The target is a YlbF family regulator from a Clostridiales bacterium.

Target sequence: MTKETEVSRSELMKLARELGQALAQSQEILDYRDAEKEMADDEEASHLMRVYRKTYQERIQLQTDPENKKEEIASLSDSLEKADRDRKANSLIAKYDQTGNAFQDLIYQINQVLKFYCMEPDEDSQFGPAGGCRGCKGCPKARMGINTPPS

Starting binder sequence: SIVDRIADKLEEAIDDPGNDEAFRELDILFAEGFEDPSLTVDQNIALYLMYMIYDNLRAMRRRNQ

Predicted complex (target, then binder):
């Protein structure tokens, strides 16, 4: 009766391992890793990413101690915007971003399944603006999570 | 790294769900991590998995009011 629904900790850990192994072999994670490698192996794509990453880090560094640095921060913001446009025009970087978003969507869907089975229903987990992709709104990589649910 | 900072703060929130400051700080740290273009795929995977844990932790905290 109720004992038939009880699951031991050992059985839960077995299922967790199986999920992890399946996720590690998922098309989404494999595509994401392959896109990273293809991007890193291409001279133009890797250069554009290096410039973008370096400019991003330089601006962050100045923003942590901004006194007497306002003009420099503004100049770096302009450079960062240009570097962002340049990287987004590259097809390998776009594929890298697309595969990253697809993986993020997979993780989001897995989380929704866990919440459905593990959380007691409450009326405040509503469908309103706060209830949708709420965890995704501030995330720059969340956009792809709306397009297509993974199989 | 931002991933290490998130992991440390998440552990604090797990250990003490009443630590409101830890949750506020985690919202900030995750936003920074999601915007950081220098993270590797492995770091982004870790970030997304930690966010899944954090999302569930927030949901549990609401219910324990």
């Amino acid at each position: 009766m109720t004992k038939e629904t009880e699951v031991s900790r050992s059985e839960l850990m077995k299922l967790a391992r199986e999920l992890g192994q399946a996720l590690a072999q998922s098309q989404e994670i494999l595509d994401y890793r392959d896109a990273e490698k293809e991007m890193a192996d291409d001279e133009e794509a890797s250069h554009l990413m290096r410039v973008y990453r370096k400019t991003y880090q330089e601006r962050i560094q100045l923003q942590t101690d901004p006194e007497n640095k306002k003009e420099e921060i503004a100049s770096l913001s302009d450079s960062l915007e240009k570097a962002d446009r340049d990287r987004k025009a590259n097809s390998l970087i776009a594929k890298y971003d697309q595969t990253g978003n697809a993986f993020q969507d997979l993780i989001y869907q897995i989380n929704q399944v866990l919440k459905f089975y593990c959380m007691e229903p409450d009326e405040d987990s509503q469908f309103g603006p706060a209830g949708g992709c709420r965890g995704c709104k501030g995330c720059p990589k969340a956009r792809m999570g709306i397009n297509t649910p993974p199989s | 790294s931002i991933v290490d900072r998130i992991a440390d703060k998440l552990e604090e929130a797990i250990d003490d769900p009443g630590n409101d400051e830890a949750f506020r700080e985690l919202d900030i740290l995750f936003a920074e991590g999601f915007e950081d273009p220098s993270l590797t795929v492995d770091q982004n995977i870790a970030l997304y998995l930690m966010y899944m844990i954090y999302d569930n932790l927030r949901a549990m905290r609401r219910r324990n009011q």

All structures here are computed, as is every judgment that a mutation strengthens, weakens or preserves binding; nothing is measured.

Problem: What's the binding verdict on mutating the binder from E to K at position 35, T to R at 40 and R to K at 58?

Solution: Indifferent: no real change is predicted. In helix 2, K35 makes a backbone hydrogen bond to target Y56, which E35 only grazed. Loop position 40 still just brushes target E36, and position 58 in helix 3 has no lasting contact. The starting design remains the incumbent.

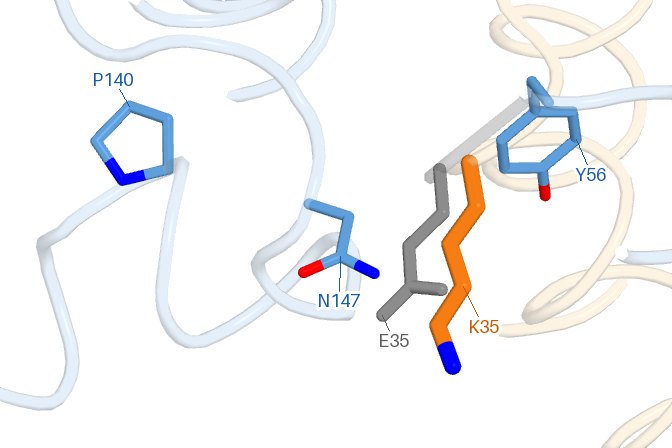
E to K at position 35 near target Y56, P140 and N147, with the old side chain gray, the new one orange and target residues blue. The close-ups each come from a single predicted structure, whose polar contacts are dashed; only those that persist from model to model count as bonds in the text.

Problem: Does a variant with E to M at position 32, D to R at 36 and Y to F at 51 gain or lose affinity?

Solution: Neither; predicted affinity is conserved, although the pose shifts. Position 32 in helix 2 loses its faint touch on target Y56. Loop residue D36 hydrogen-bonded to target Q57, whereas R36 only skims Y56 and I60. Neither ring at 51, in helix 3, holds a contact. The incumbent stays.

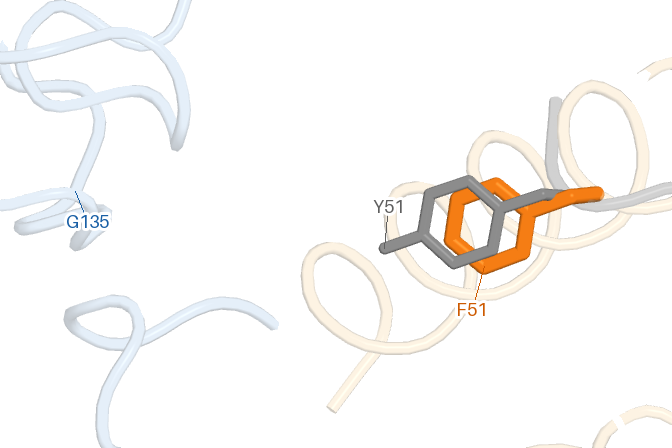
Y to F at position 51, with target G135.

Problem: How should a variant with F to H at position 34 and Y to P at 48 rank against the incumbent?

Solution: Level with it in predicted binding, so it is not adopted. H34, in helix 2, gives up phenylalanine's packing on target P140. Proline usually strains a helix, yet in helix 3 it meets target F103, Q104 and I107 as tyrosine did. New packing by binder E35, I45 and L49 may offset the losses, which include binder V41's backbone hydrogen bond.

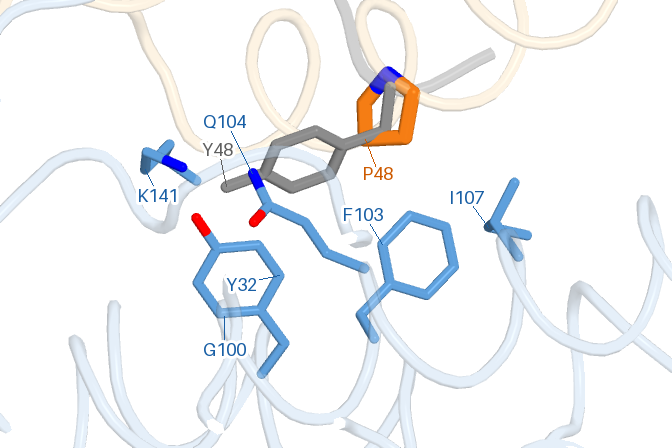
Y to P at position 48, with target F103, Q104 and I107.

Problem: What's the verdict on F to M at position 34 alone?

Solution: Favorable: stronger binding is predicted. Packing on target P140 gives way to light contact with target M144 and I146. Binder Y51 now packs on M144, while binder A59 leaves target M119. Flexible, nonpolar methionine may let this hydrophobic patch settle against the binder. This variant becomes the incumbent.

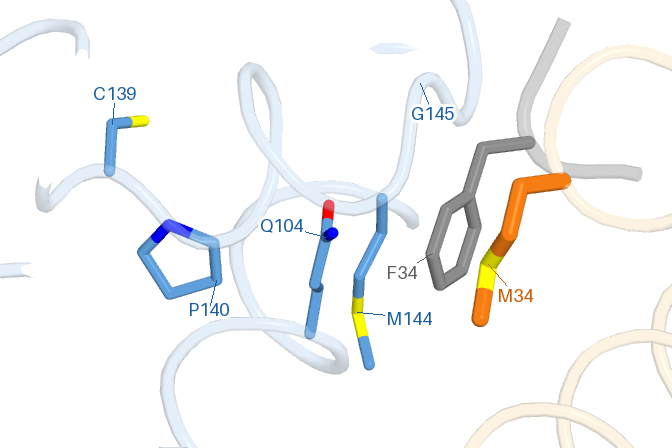
F to M at position 34, with target P140 and M144.

Problem: Does M to N at position 34 gain or lose affinity?

Solution: It loses predicted affinity. N34 packs on target I146, which methionine only grazed, and binder L49 reaches target I107, but binder E35 loses a backbone hydrogen bond to target Y56. A short amide may suit this greasy neighborhood poorly, although polar histidine was tolerated in an earlier pair. M34 stays.

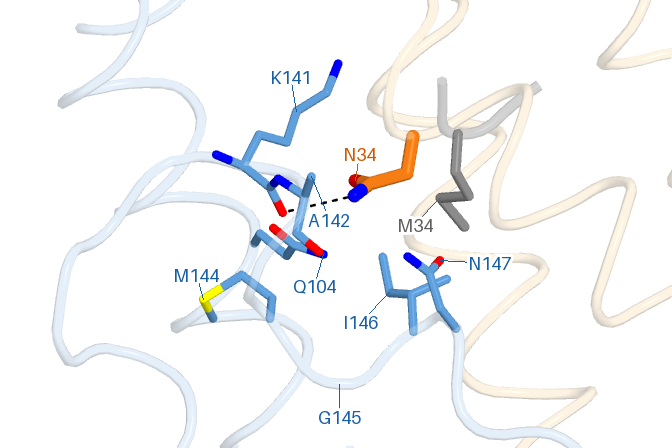
M to N at position 34, with target M144, G145 and I146.

Problem: Where does a variant with N to E at position 44, I to E at 45 and M to Q at 52 rank?

Solution: Far below the incumbent in predicted binding, with no reliable placement on the target. Along helix 3, N44 hydrogen-bonded to target Y32, I45 packed on I29 and F103, and M52 on N111 and L114. Burying charged or polar groups against nonpolar surfaces is probably costly, but no single mutation can be blamed. The incumbent stands.

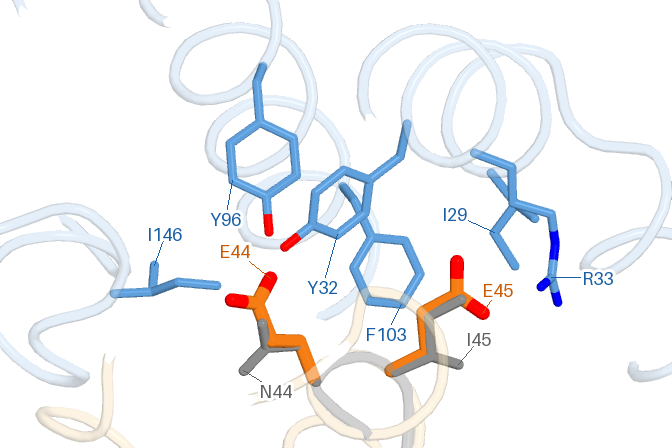
I to E at position 45 and N to E at 44, laid onto the earlier design's pose, with target I29, Y32 and F103.

Problem: What's the verdict on V to W at position 41 with R to M at 63?

Solution: Unfavorable: much weaker binding is predicted, and the model cannot settle on a pose. V41, early in helix 3, nestled against target Y32, E36 and Y96, its backbone hydrogen-bonding to E36. R63, at the far end, only brushed target M119, E120 and D122. Tryptophan may overfill valine's site, though this is not tested alone. Both mutations are dropped.

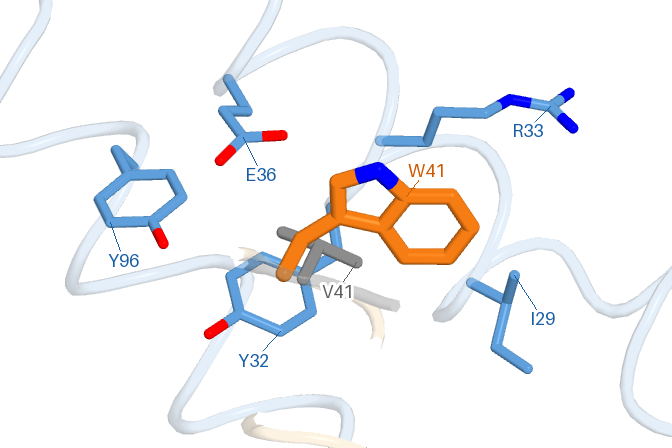
V to W at position 41, with target Y32, E36 and Y96.

Problem: Does R to I at position 63 gain or lose affinity?

Solution: Neither; computed affinity holds. Isoleucine keeps only the light touch on target M119. Binder A59 gains packing there, while binder Y51 and N56 lose theirs on target M144 and K115. Arginine appears dispensable here, which casts more suspicion on tryptophan in the previous variant. The incumbent keeps R63.

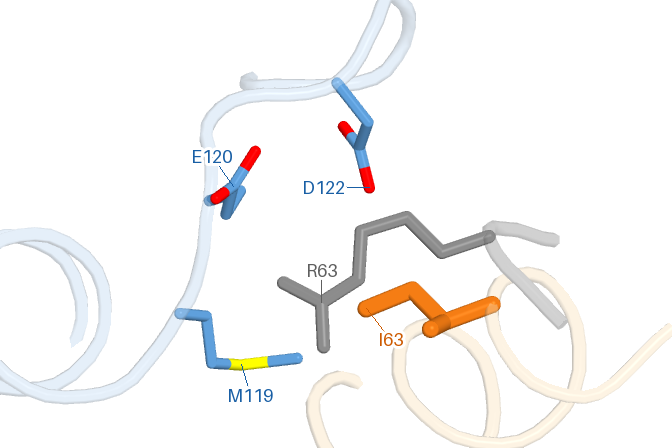
R to I at position 63, with target M119, E120 and D122.

Problem: How does a variant with P to E at position 37, Y to L at 51 and R to E at 63 rank?

Solution: Far below the incumbent, by prediction, and without a trustworthy pose. Loop residue P37 lay against target Y52, R53 and Y56, its backbone hydrogen-bonding to R53, and binder Y51 packed on target M144. Losing proline's rigid ring could loosen the loop, and E63 could repel target E120 and D122, but the effects cannot be separated. Nothing is kept.

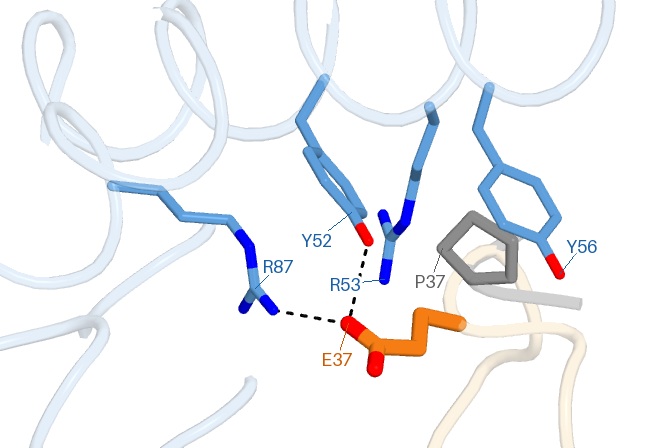
P to E at position 37, with target Y52, R53 and Y56.

Problem: What's the verdict on N to D at position 44 with Y to H at 48?

Solution: Favorable: predicted binding strengthens. D44 preserves the hydrogen bond and packing with target Y32 and adds a hydrogen bond to Q104. The smaller H48 stays on target F103 and Q104 but releases I107, M144 and I146, and binder V41 leaves target Y96. The added polar link may outweigh the lost packing, though credit belongs to the pair. Both join the incumbent.

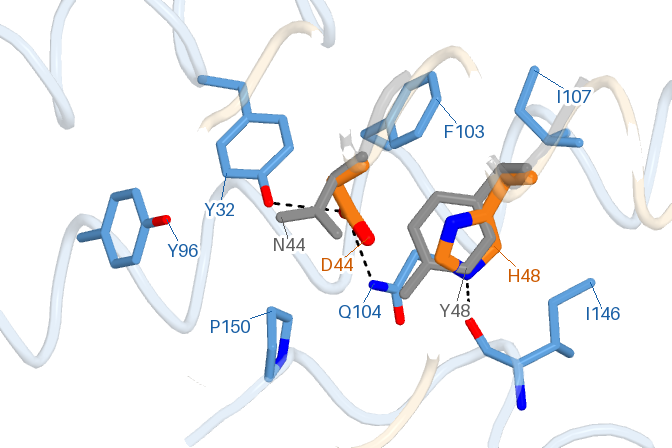
Y to H at position 48 and N to D at 44, with target Y32, F103 and Q104.

Problem: Does D to N at position 42 gain or lose affinity?

Solution: It loses affinity in the model. This helix 3 aspartate formed a salt bridge with target R33, and asparagine manages only a hydrogen bond. Since their shapes are nearly identical, the negative charge is probably what matters. D42 stays.

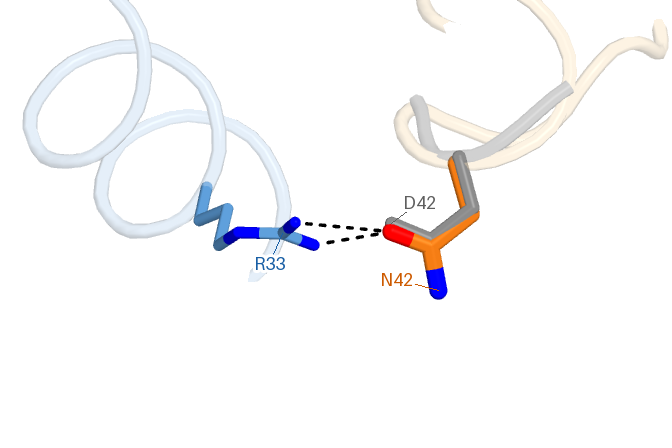
D to N at position 42, with target R33.

Problem: Where does Y to F at position 54 rank?

Solution: Level with the incumbent in expected binding. Neither ring at this helix 3 position steadily meets the target, so the hydroxyl seems unimportant. The pose shifts and binder A59 packs on target M119, to no net benefit. Y54 stays.

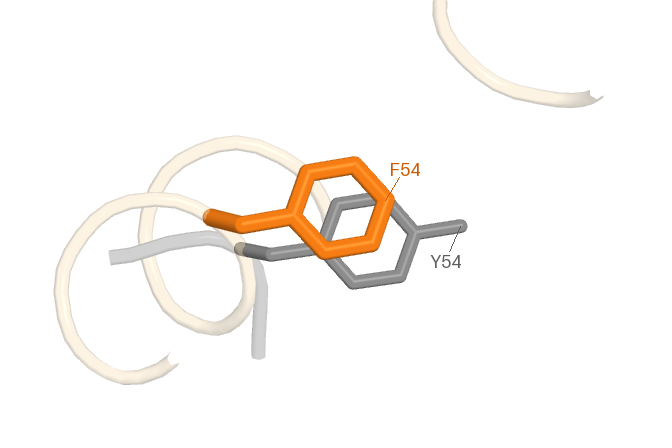
Y to F at position 54, with no target residue close enough to draw.

Problem: What's the verdict on Y to R at position 51?

Solution: Unfavorable: binding is predicted to weaken. Tyrosine packed on target M144 and I146, whereas arginine finds no stable partner. The pose shifts, with binder V41 regaining target Y96 and binder N56 leaving target K115. An aromatic ring likely suits this nonpolar patch better than a charge, consistent with the earlier tolerance of phenylalanine. Y51 stays.

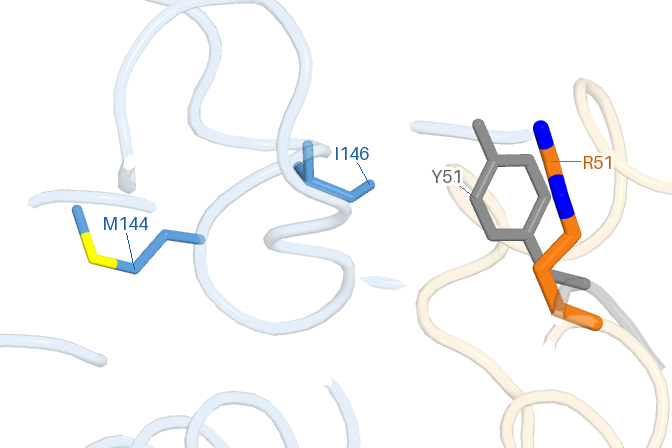
Y to R at position 51, with target M144 and I146.

Problem: Does a variant with T to M at position 40, V to F at 41 and D to E at 55 gain or lose affinity?

Solution: It loses a great deal of predicted affinity, and no dependable pose emerges. T40 only grazed target E36, but V41 fitted against target Y32, R33 and E36. D55, in helix 3, hydrogen-bonded to target N111 and formed a salt bridge with K115. Crowding at 41 is again plausible, though the longer acid at 55 could contribute. The incumbent stands.

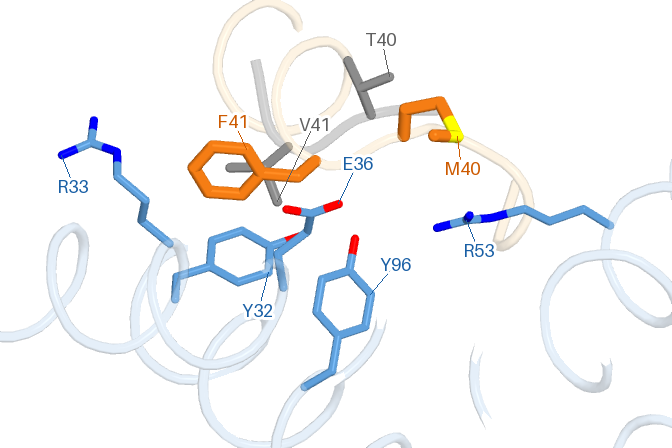
V to F at position 41 and T to M at 40, with target Y32, R33 and E36.

Problem: How does a variant with D to H at position 44 and D to T at 55 rank?

Solution: Far below the incumbent in computed binding. H44 forfeits the hydrogen bonds to target Y32 and Q104, merely skimming Y32, Y96 and F103. T55 still bonds to target N111 but cannot form the salt bridge with K115. Either loss, or both, could explain the drop. The aspartates stay.

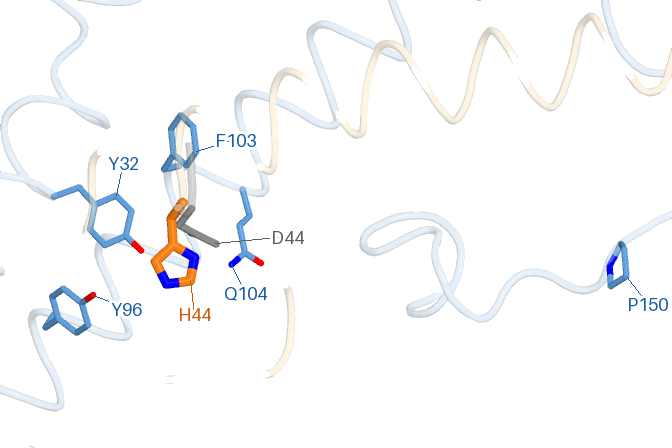
D to H at position 44, with target Y32, Y96, F103 and Q104.

Problem: What's the verdict on G to A at position 33, Q to E at 43 and A to D at 59?

Solution: Favorable: tighter binding is predicted. Positions 33 in helix 2 and 43 in helix 3 make no lasting target contact before or after. Late in helix 3, A59 only brushed target M119, whereas D59 forms a salt bridge with target K115, and binder R63 now packs on M119. The bridge is a plausible cause, though alanine could also steady helix 2. All three enter the incumbent.

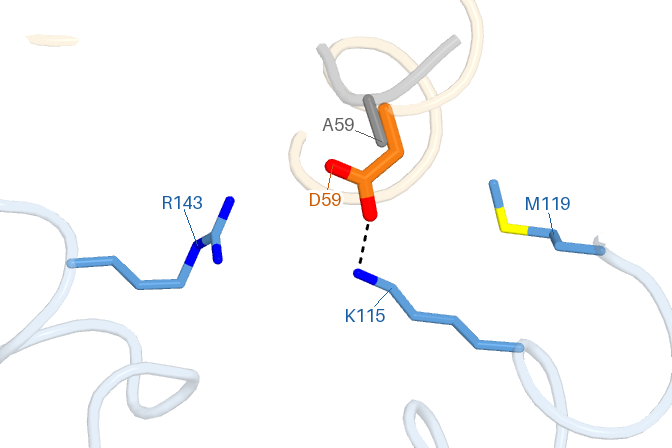
A to D at position 59, with target K115, M119 and R143.

Problem: Does D to A at position 8 gain or lose affinity?

Solution: Neither; modelled affinity is unchanged. This helix 1 position has no steady hold on the target with either residue, so removing its charge presumably matters little. D8 stays.

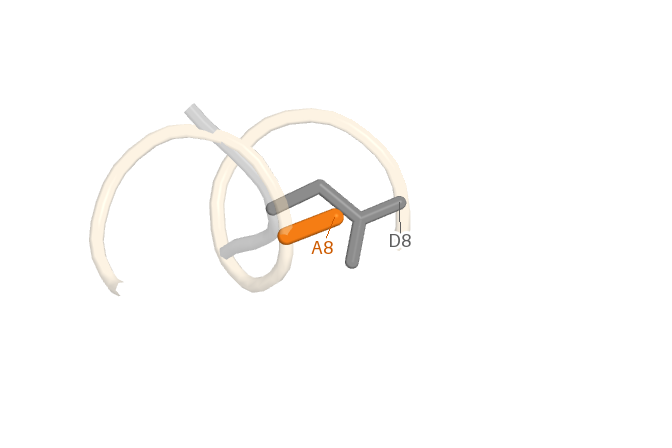
D to A at position 8, with no target residue within drawing range.

Problem: Where does a variant with S to Y at position 38 and R to K at 63 rank?

Solution: Below the incumbent in predicted binding. Loop residue S38 only grazed target R53, while tyrosine packs on it and hydrogen-bonds to its backbone. However, K63 gives up arginine's packing on target M119 and hydrogen bond to the E120 backbone. The pose shifts, and binder V41 regains target Y96. Since isoleucine was tolerated at 63 earlier, lysine need not be the cause. Neither mutation is kept.

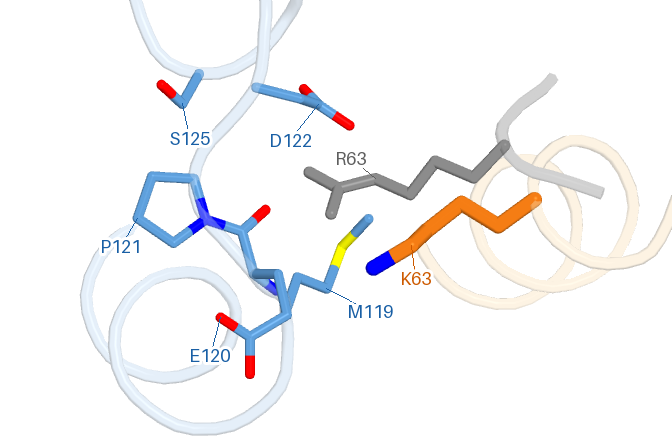
R to K at position 63, with target M119, E120 and D122.

Problem: What's the verdict on A to K at position 46?

Solution: Favorable: stronger binding is predicted, although this helix 3 position has no persistent target contact with either side chain. Elsewhere, binder N56 gains a hydrogen bond to target K115, and binder R62 loses a salt bridge with target D122. The contacts do not clearly explain the gain. K46 is carried forward.

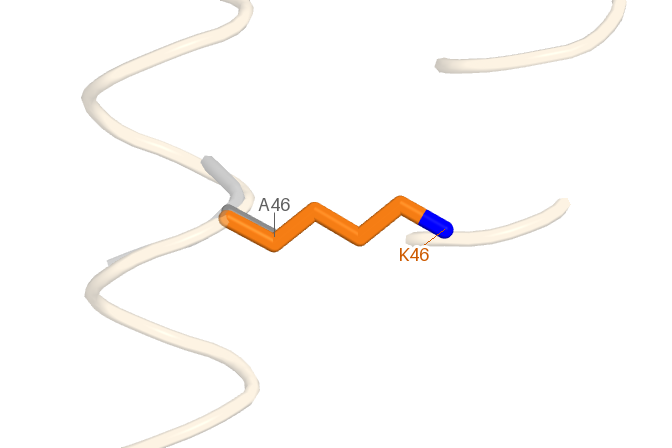
A to K at position 46, with no target residue near enough to show.

This variant is the best overall, with a confidently modelled interface and far stronger predicted binding than the start. It carries A33, M34, E43, D44, K46, H48 and D59.

Final binder sequence: SIVDRIADKLEEAIDDPGNDEAFRELDILFAEAMEDPSLTVDEDIKLHLMYMIYDNLRDMRRRNQ

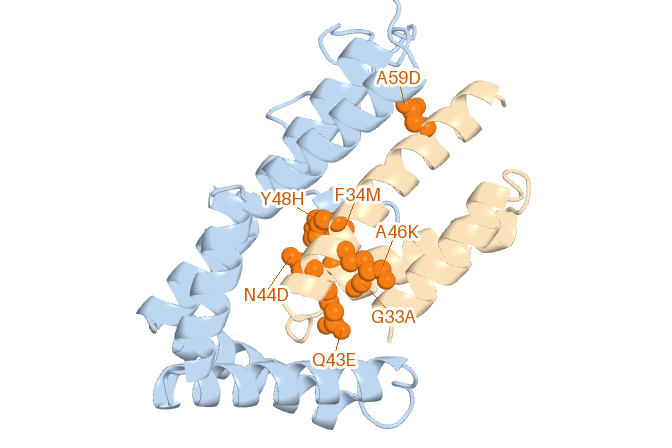
The whole final complex, with the target pale blue, the binder pale orange and side chains that differ from the start as orange spheres.

The predictions favor a binder that grips this target with helix 3 and the preceding loop. Nonpolar packing comes from binder P37 against target Y52, R53 and Y56, a compact V41 against target Y32 and E36, and I45 against target I29 and F103. Binder H48 rests on target F103 and Q104, and M52 on target N111. Near target M144, the models favor an aromatic ring at binder position 51 and methionine at 34.

They also favor short acids: binder D42 facing target R33, D44 bonding to target Y32 and Q104, and D55 and D59 around target K115. Binder D55 and N56 also hydrogen-bond to target N111. Lysine at 46 is favored for unclear reasons, while positions 8 and 54 tolerate the changes tried.

The clearest predicted penalties come from neutralizing position 42, placing arginine at 51 or placing asparagine at 34. Bulky rings at 41, glutamate at 37 or 45, and replacing the aspartates at 44 or 55 also look best avoided, though that evidence comes only from combined mutations.